Q: What chemical problem does this site pose?

A: The target, a response regulatory domain-containing protein from Sporomusa, presents greasy helical side chains, notably methionine and phenylalanine, bordered by charges and loops. A binder has to cover the nonpolar surface while accommodating its polar rim. The structures and binding effects here all come from computation, with nothing measured.

Q: The target sequence is: MNILLVDDDAGSLLGMKFAIEMMGYTCDDCLSPLEAIEKYFPERHDVAVIDYQMPGLNGFEVLQKMRIKNPALKAIIISGCINIKAETEGQPYILLKKPLGDDFFQALKEIEISSMQAGTTLRENVE

The starting binder, a nanobody numbered sequentially along its chain, is: QVQLQESGGGLVQAGGSLRLSCAASGNDFRILGGGWYRQAPGKERELVAGILSDGFTNYADSVKGRFTISRDNAKNTVYLQMNSLKPEDTAVYYCAVLAGLPSGSSRMYAYWGQGTQVTVSS

Backbone model:
């Protein structure tokens, strides 16, 4: 499983990258929304992990642009805010609230398992 | 801030063993995972072994069956037991610790050790 990871905080980006690699997955990391949109490649990236609060575009806007290339792109959005509204037109994603911990590992394992079970749809986690 | 103390490297004959230790210290942190990367001259850094807070372990294919990663939560220490060492295991080994901090961003951060040389002579 190859993850595209997007966070404008370099320390957090490196930390999440280490977590992904320690789980045995591969990861491409991006420090900006623009880099992420340019780097995203449907044949390479199975999952996007995107920090919500970034300069320029927020995590949902980045996901929206990636989903132009692949409408079925599976995504995790990471946020410290609980007031995030659905901006994906009902398309599913996993929302993880900061601080991150074992829930980050579990979310990635659940995506991997569900992709082995063809036809599984991720639940929408918009509140 | 988390600080790491690495130990256990050195020179060993092929077929020998070494045990690396990585002790984390600091104020108000929680270890979420730990592991080792290695870098040989002229090569890219690679993950050797990792262990997560839930006990999940992962190993590079080149070390499976020879290396064992473990942790001691009471000492905030991660260990790498390296058995049946080969000359191709020669590299600088870097401890990495994944920590959550209670203050500030509440984000997940990685901390690096300074690196310890492992040299396996044939």
């Amino acid at each position: 499983m190859n993850i595209l990871l997007v966070d404008d905080d370099a320390g957090s980006l490196l930390g999440m990258k280490f977590a992904i690699e320690m789980m045995g997955y591969t990861c491409d990391d991006c420090l900006s929304p623009l880099e992420a949109i340019e780097k995203y490649f449907p044949e390479r990236h199975d999952v996007a992990v995107i920090d919500y609060q970034m300069p320029g575009l927020n995590g949902f806007e980045v996901l929206q642009k990636m989903r132009i290339k692949n409408p079925a792109l599976k995504a995790i959005i990471i946020s410290g805010c609980i007031n995030i509204k659905a901006e994906t037109e009902g398309q599913p994603y996993i929302l993880l609230k900061k601080p991150l911990g074992d829930d980050f590992f579990q979310a990635l394992k659940e995506i991997e398992i569900s992709s082995m079970q063809a036809g599984t749809t991720l639940r929408e986690n918009v509140e | 801030q988390v600080q790491l103390q690495e130990s256990g490297g050195g020179l060993v004959q092929a077929g020998g063993s070494l045990r690396l230790s990585c002790a984390a210290s600091g104020n108000d942190f929680r270890i979420l995972g730990g592991g080792w990367y290695r870098q040989a001259p002229g090569k890219e850094r690679e993950l050797v072994a990792g262990i997560l807070s839930d006990g999940f372990t992962n190993y590079a294919d080149s070390v499976k069956g020879r290396f064992t990663i473990s942790r001691d939560n009471a000492k905030n220490t991660v260990y790498l037991q390296m058995n049946s060492l080969k000359p191709e295991d020669t590299a600088v080994y870097y401890c990495a610790v994944l920590a959550g901090l209670p203050s500030g961003s509440s984000r997940m951060y990685a901390y690096w050790g300074q690196g310890t040389q492992v040299t396996v002579s044939s």

Which way does predicted binding move with the binder's Ala110 to Trp?

A: Downward: it is predicted to deteriorate. Ala110, in CDR3, lies against the target's Leu14 and Phe18. With tryptophan, no reliable bound arrangement emerges, so perhaps the large ring cannot fit where a methyl group does. The starting design remains the running best.

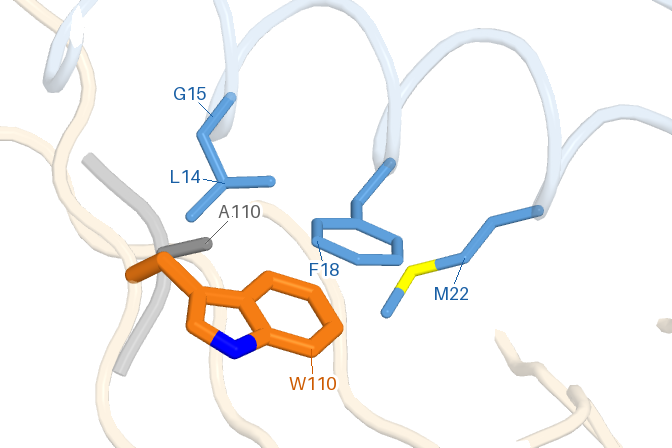
Ala110 to Trp near the target's Leu14, Gly15, Phe18 and Met22, with the old side chain gray, the new one orange and target residues blue. Here and below, any dashes link polar atoms that lie close in one sampled model; a bond that most other predictions lack is treated as absent in the text.

Q: Suppose Gly100 to Arg were present. Would this be a poorer binder?

A: No, it is predicted to be about as good as before. This CDR3 glycine has no consistent contact with the target. Arginine reaches the target's Pro99 and hydrogen-bonds to the backbone of its Leu100, but the cost of ordering a long side chain may offset that. The running best stays.

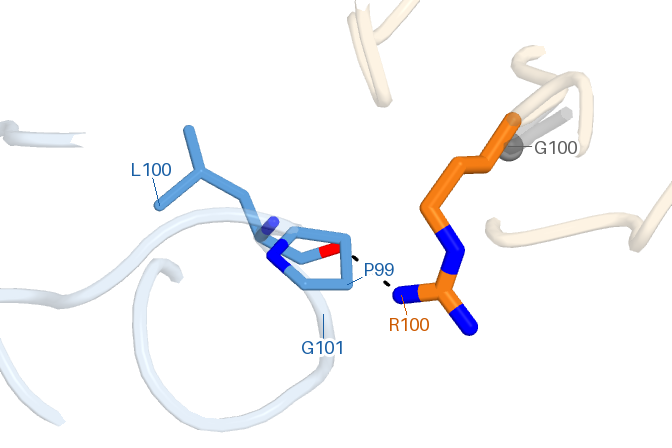
Gly100 to Arg with the target's Pro99, Leu100 and Gly101.

Q: If Leu52 to Thr and Ser106 to Phe were made together, would binding suffer?

A: No, it is expected to hold steady. Leu52, in CDR2, covers the target's Met22, Met23 and Phe105, while the smaller, more polar threonine keeps only Phe105. In CDR3, Ser106 touches the target's Pro99, and phenylalanine adds Lys98. The binder's Met108 and Trp112 also lose contact with target Gly15 and Phe18, respectively. Gains and losses may cancel, and neither replacement is kept.

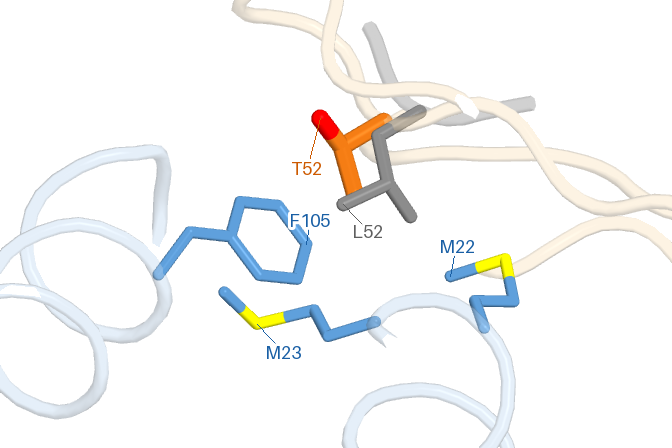
Leu52 to Thr with the target's Met22, Met23 and Phe105.

Q: Would Arg107 to Asp be a gain or a loss?

A: Neither, by prediction. Arg107, in CDR3, forms salt bridges with the target's Asp7, Asp9 and Asp51, but sits near its like-charged Lys98. Aspartate reverses the bargain, pairing with Lys98 and hydrogen-bonding to target Ser12 while facing Asp7 and Asp9. This mixed patch seems to offer either charge both attraction and repulsion. Arginine stays.

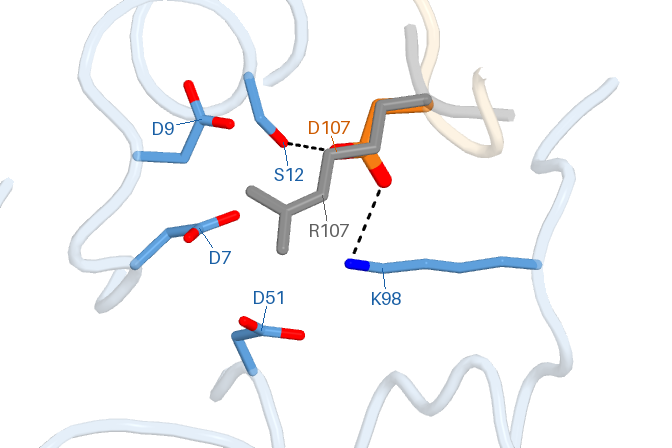
Arg107 to Asp with the target's Asp7, Asp9, Ser12, Asp51 and Lys98.

Q: I only want variants that improve binding. Does Gly35 to Ile with Leu52 to Trp qualify?

A: It doesn't; predicted binding goes down. Gly35, in CDR1, only grazes the target's Met22, whereas isoleucine meets both Phe18 and Met22. Trp52 trades target Met23 for Ala19 and Gly101. Elsewhere, the binder's Phe56 gains target Phe105, but its Asp54 loses a salt bridge to Lys109, and its Leu32 and Met108 lose contacts. The added bulk may disturb the fit, though neither replacement can be blamed alone. Both are dropped.

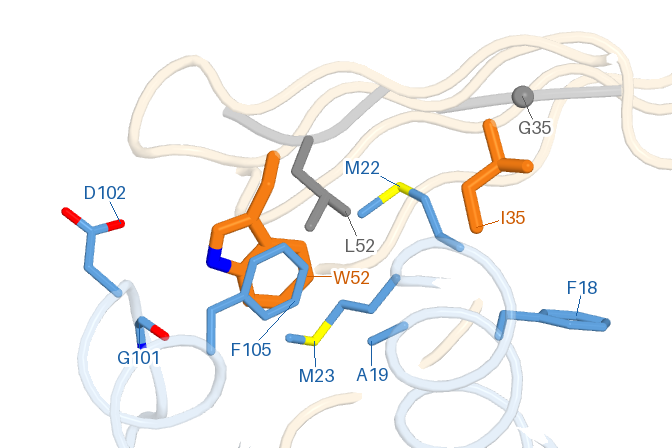
Leu52 to Trp and Gly35 to Ile with the target's Phe18, Ala19, Met22, Met23, Gly101, Asp102 and Phe105.

Q: In which direction does Gly35 to Pro take binding?

A: Sharply downward, as modelled. The glycine's faint contact with the target's Met22 gives way to a complex that cannot be placed with confidence. Proline restricts the backbone and removes its amide hydrogen, which may distort the binder's strand here. The running best is still the starting design.

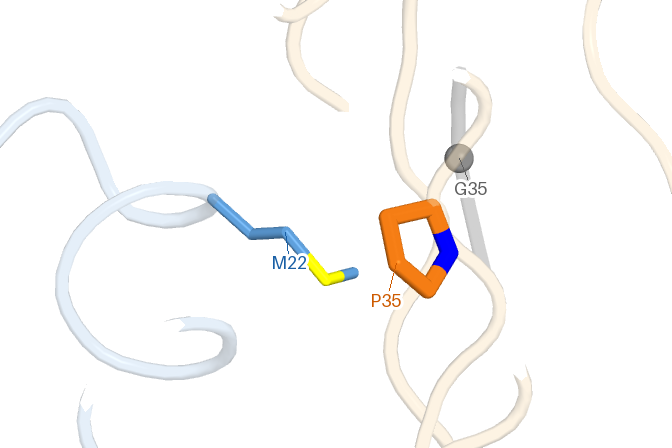
Gly35 to Pro beside the target's Met22.

Q: Would Leu52 to Ile make a poorer binder?

A: No, the prediction is a better one. Isoleucine keeps the target's Met23 and Phe105 while letting go of Met22. Nearby, the binder's Asn58 gains a hydrogen bond to the backbone of target Glu21 and touches Gly24, although the binder's Ser106 and Met108 lose contacts. Moving the branch in this greasy side chain may let CDR2 settle more comfortably. This becomes the running best.

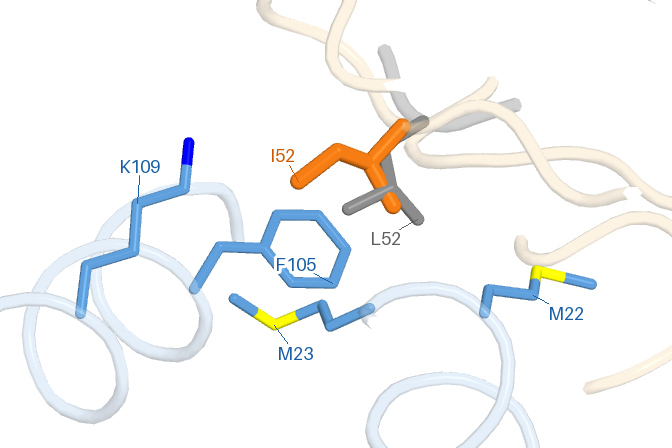
Leu52 to Ile with the target's Met22, Met23, Phe105 and Lys109.

Q: Would binding suffer with Phe56 to Tyr?

A: No, it holds steady in the prediction. Phe56, in CDR2, rests against the target's Met23. Tyrosine does too, while also hydrogen-bonding to that residue's backbone and reaching Lys109. However, the binder's Asn58 loses its bond to target Glu21, and its Tyr37 loses contact with Phe18. The exchange looks even, and Phe56 stays.

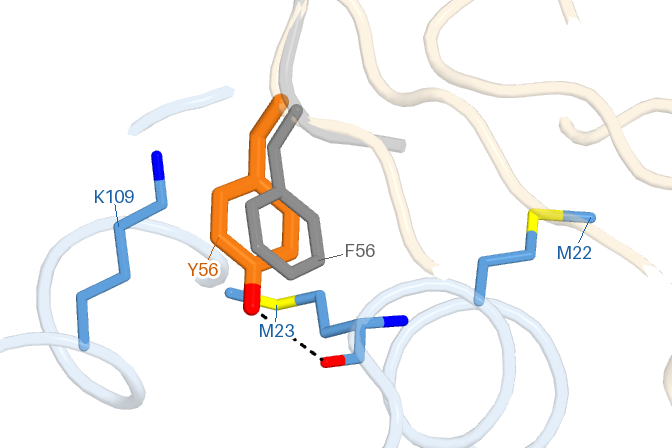
Phe56 to Tyr with the target's Met22, Met23 and Lys109.

Q: Is Leu32 to Phe together with Gly100 to Arg a gain or a loss?

A: A predicted gain. In CDR1, Leu32 touches the target's Gly101 and Phe105, while phenylalanine lies against Gly101 and Asp102. Arg100 again reaches target Pro99 and the Leu100 backbone. The binder's Ser106 gains a backbone-to-backbone hydrogen bond with that same leucine. Its Ile52 and Leu98 pick up target Met22 and Phe105, respectively, while its Trp112 leaves Phe18. Arginine alone made no clear difference earlier, which hints at the ring or the combination, but Phe32 is not tried alone. Both enter the running best.

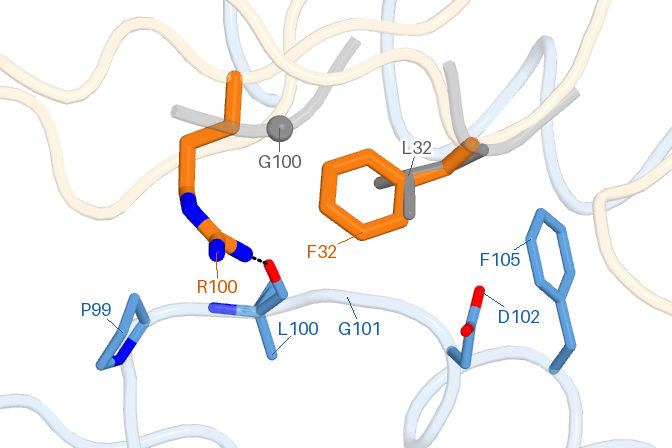
Leu32 to Phe and Gly100 to Arg with the target's Pro99, Leu100, Gly101, Asp102 and Phe105.

Q: Does Gly33 to Trp with Asn58 to Ile qualify as an improvement?

A: It doesn't; computed binding falls. Gly33, in CDR1, just brushes the target's Met22, whereas tryptophan spreads over Ala19, Met22, Met23 and Phe105. Ile58 touches Met22 but gives up asparagine's contacts with Met23 and Gly24, and its side chain cannot hydrogen-bond to Glu21. The binder shifts on the target: Arg100 gains a salt bridge to target Asp102, but Ser53 loses its hydrogen bond there, and Phe32 and Ile52 lose contacts. Crowding, lost polar bonds or both could be responsible. Neither replacement is kept.

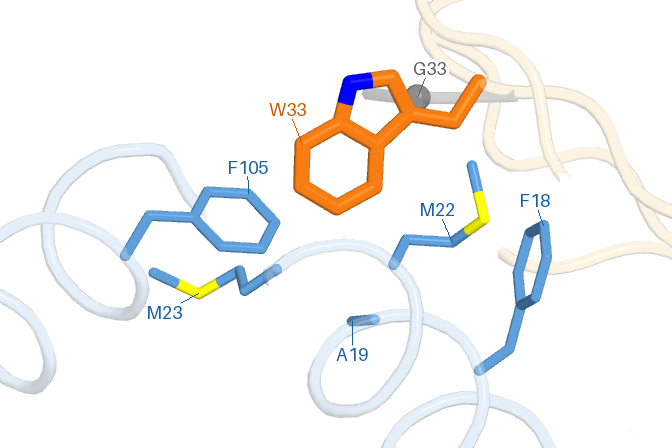
Gly33 to Trp with the target's Phe18, Ala19, Met22, Met23 and Phe105.

Q: Which way does binding go with Ser106 to Ile?

A: It is predicted to deteriorate. Isoleucine preserves the backbone bond to the target's Leu100 but exchanges serine's neighbours, Lys98 and Pro99, for Gly101 and Phe105. The binder's Arg100 gains a salt bridge to target Asp102, yet its Ser53 and Asp54 lose their links to Asp102 and Lys109. The branched side chain may draw CDR3 toward the greasy patch at CDR2's expense. The running best is unchanged.

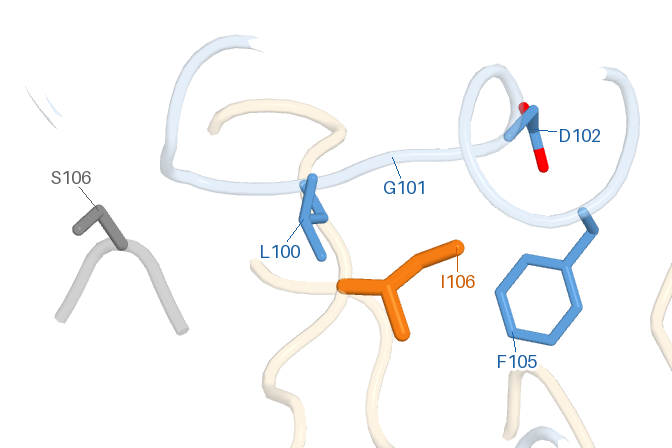
Ser106 to Ile with the target's Leu100, Gly101, Asp102 and Phe105, the old binder overlaid on the new pose.

Q: Suppose Phe32 to Gly were present. Would the binder be poorer?

A: Yes, a poorer binder is predicted. Without the ring, this position no longer holds the target's Gly101 and Asp102. The binder's Arg100 and Ser106 also lose their hydrogen bonds to target Leu100, and its Arg107 leaves Ser12, although its Trp112 regains Phe18. The ring may help brace CDR3 against the target's loop. Phe32 stays.

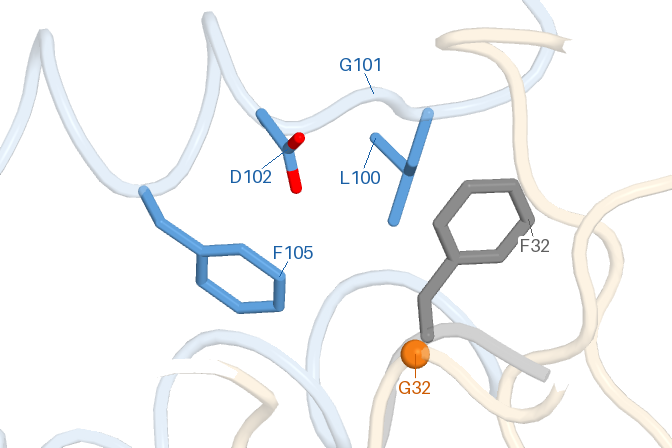
Phe32 to Gly with the target's Leu100, Gly101, Asp102 and Phe105.

Q: If Ile52 to Val were made, would binding suffer?

A: Yes, according to the prediction. Valine touches the same target residues as isoleucine now does: Met22, Met23 and Phe105. The binder's Asn58 loses its bond to target Glu21, but that also happened with Tyr56 at no net cost, so the contacts don't fully explain this result. Ile52 stays.

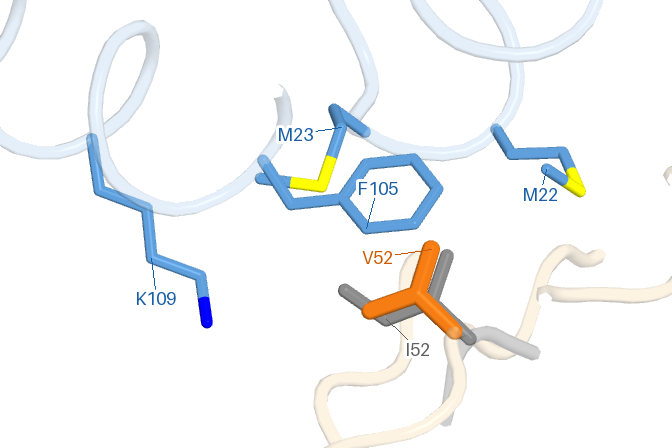
Ile52 to Val with the target's Met22, Met23, Phe105 and Lys109.

Q: Would Ser106 to Asn be a gain or a loss?

A: Neither is predicted. Like serine, asparagine sits against the target's Lys98 and Pro99 and keeps the backbone bond to Leu100. One compact polar side chain seems to stand in for another, and the running best stays.

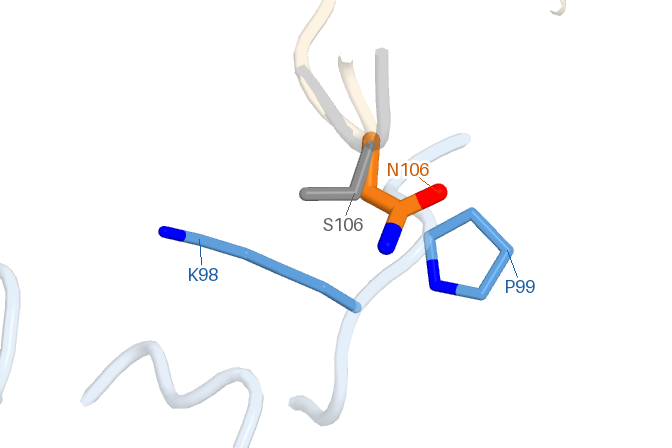
Ser106 to Asn with the target's Lys98 and Pro99.

Q: Does Ser106 to Gly qualify as an improvement?

A: It qualifies; predicted binding goes up. Glycine gives up the contacts with the target's Lys98 and Pro99 but retains the backbone bond to Leu100, and the binder's Phe32 gains target Phe105. The side chain appears dispensable, and glycine's backbone freedom may let the loop sit more easily. This becomes the running best.

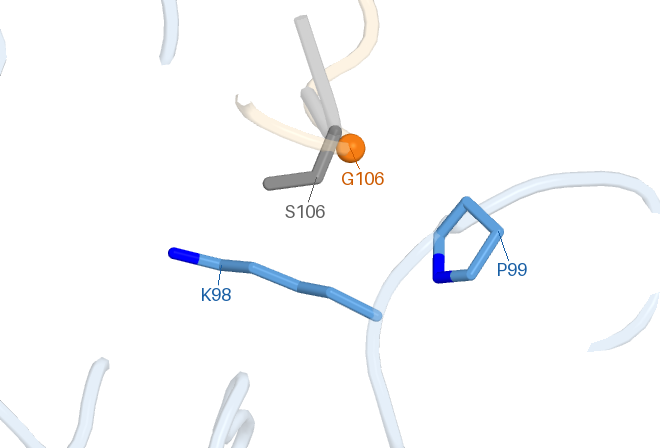
Ser106 to Gly with the target's Lys98 and Pro99.

Q: Which design is best overall?

A: The one carrying Leu32 to Phe, Leu52 to Ile, Gly100 to Arg and Ser106 to Gly. It is predicted to bind far better than the start, with a confidently modelled interface.

Its sequence is: QVQLQESGGGLVQAGGSLRLSCAASGNDFRIFGGGWYRQAPGKERELVAGIISDGFTNYADSVKGRFTISRDNAKNTVYLQMNSLKPEDTAVYYCAVLARLPSGSGRMYAYWGQGTQVTVSS

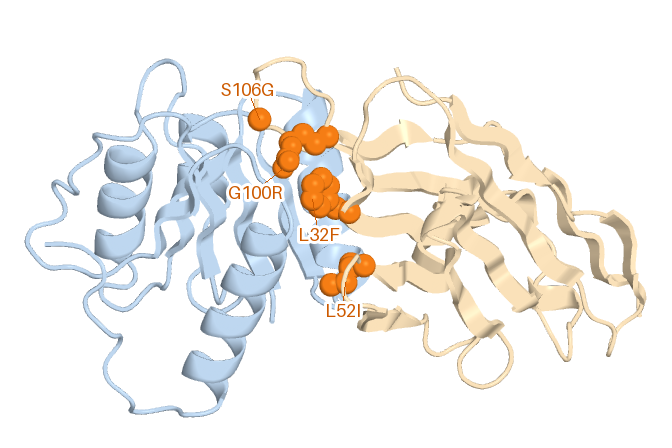
The whole final complex, with the target pale blue, the binder pale orange and side chains that differ from the start as orange spheres.

Q: What does this target want from a binder?

A: The predictions favor well-fitted nonpolar cover over its helices. The binder's Ile52, Phe56 and Leu98 share the patch around target Met22, Met23 and Phe105, while its Tyr37, Ala96 and Ala110 meet Phe18. Isoleucine is preferred at binder position 52 over leucine or valine. Along the target loop from Pro99 to Gly101, the favored combination is an aromatic ring at binder position 32, arginine at 100 and glycine at 106, with Met108 alongside.

At the rim, the favored design keeps polar partners: binder Tyr37 and Asn58 for target Glu21, Ser53 for Asp102, and Asp54 for Lys109. Binder position 107 tolerates either charge.

The predictions argue against tryptophan at binder position 110, proline at 35, isoleucine at 106 and removing the side chain at 32. Added bulk at 33, 35 and 52 is also suspect, though it appears only in paired replacements. Overall, they favor fit over simply adding contacts.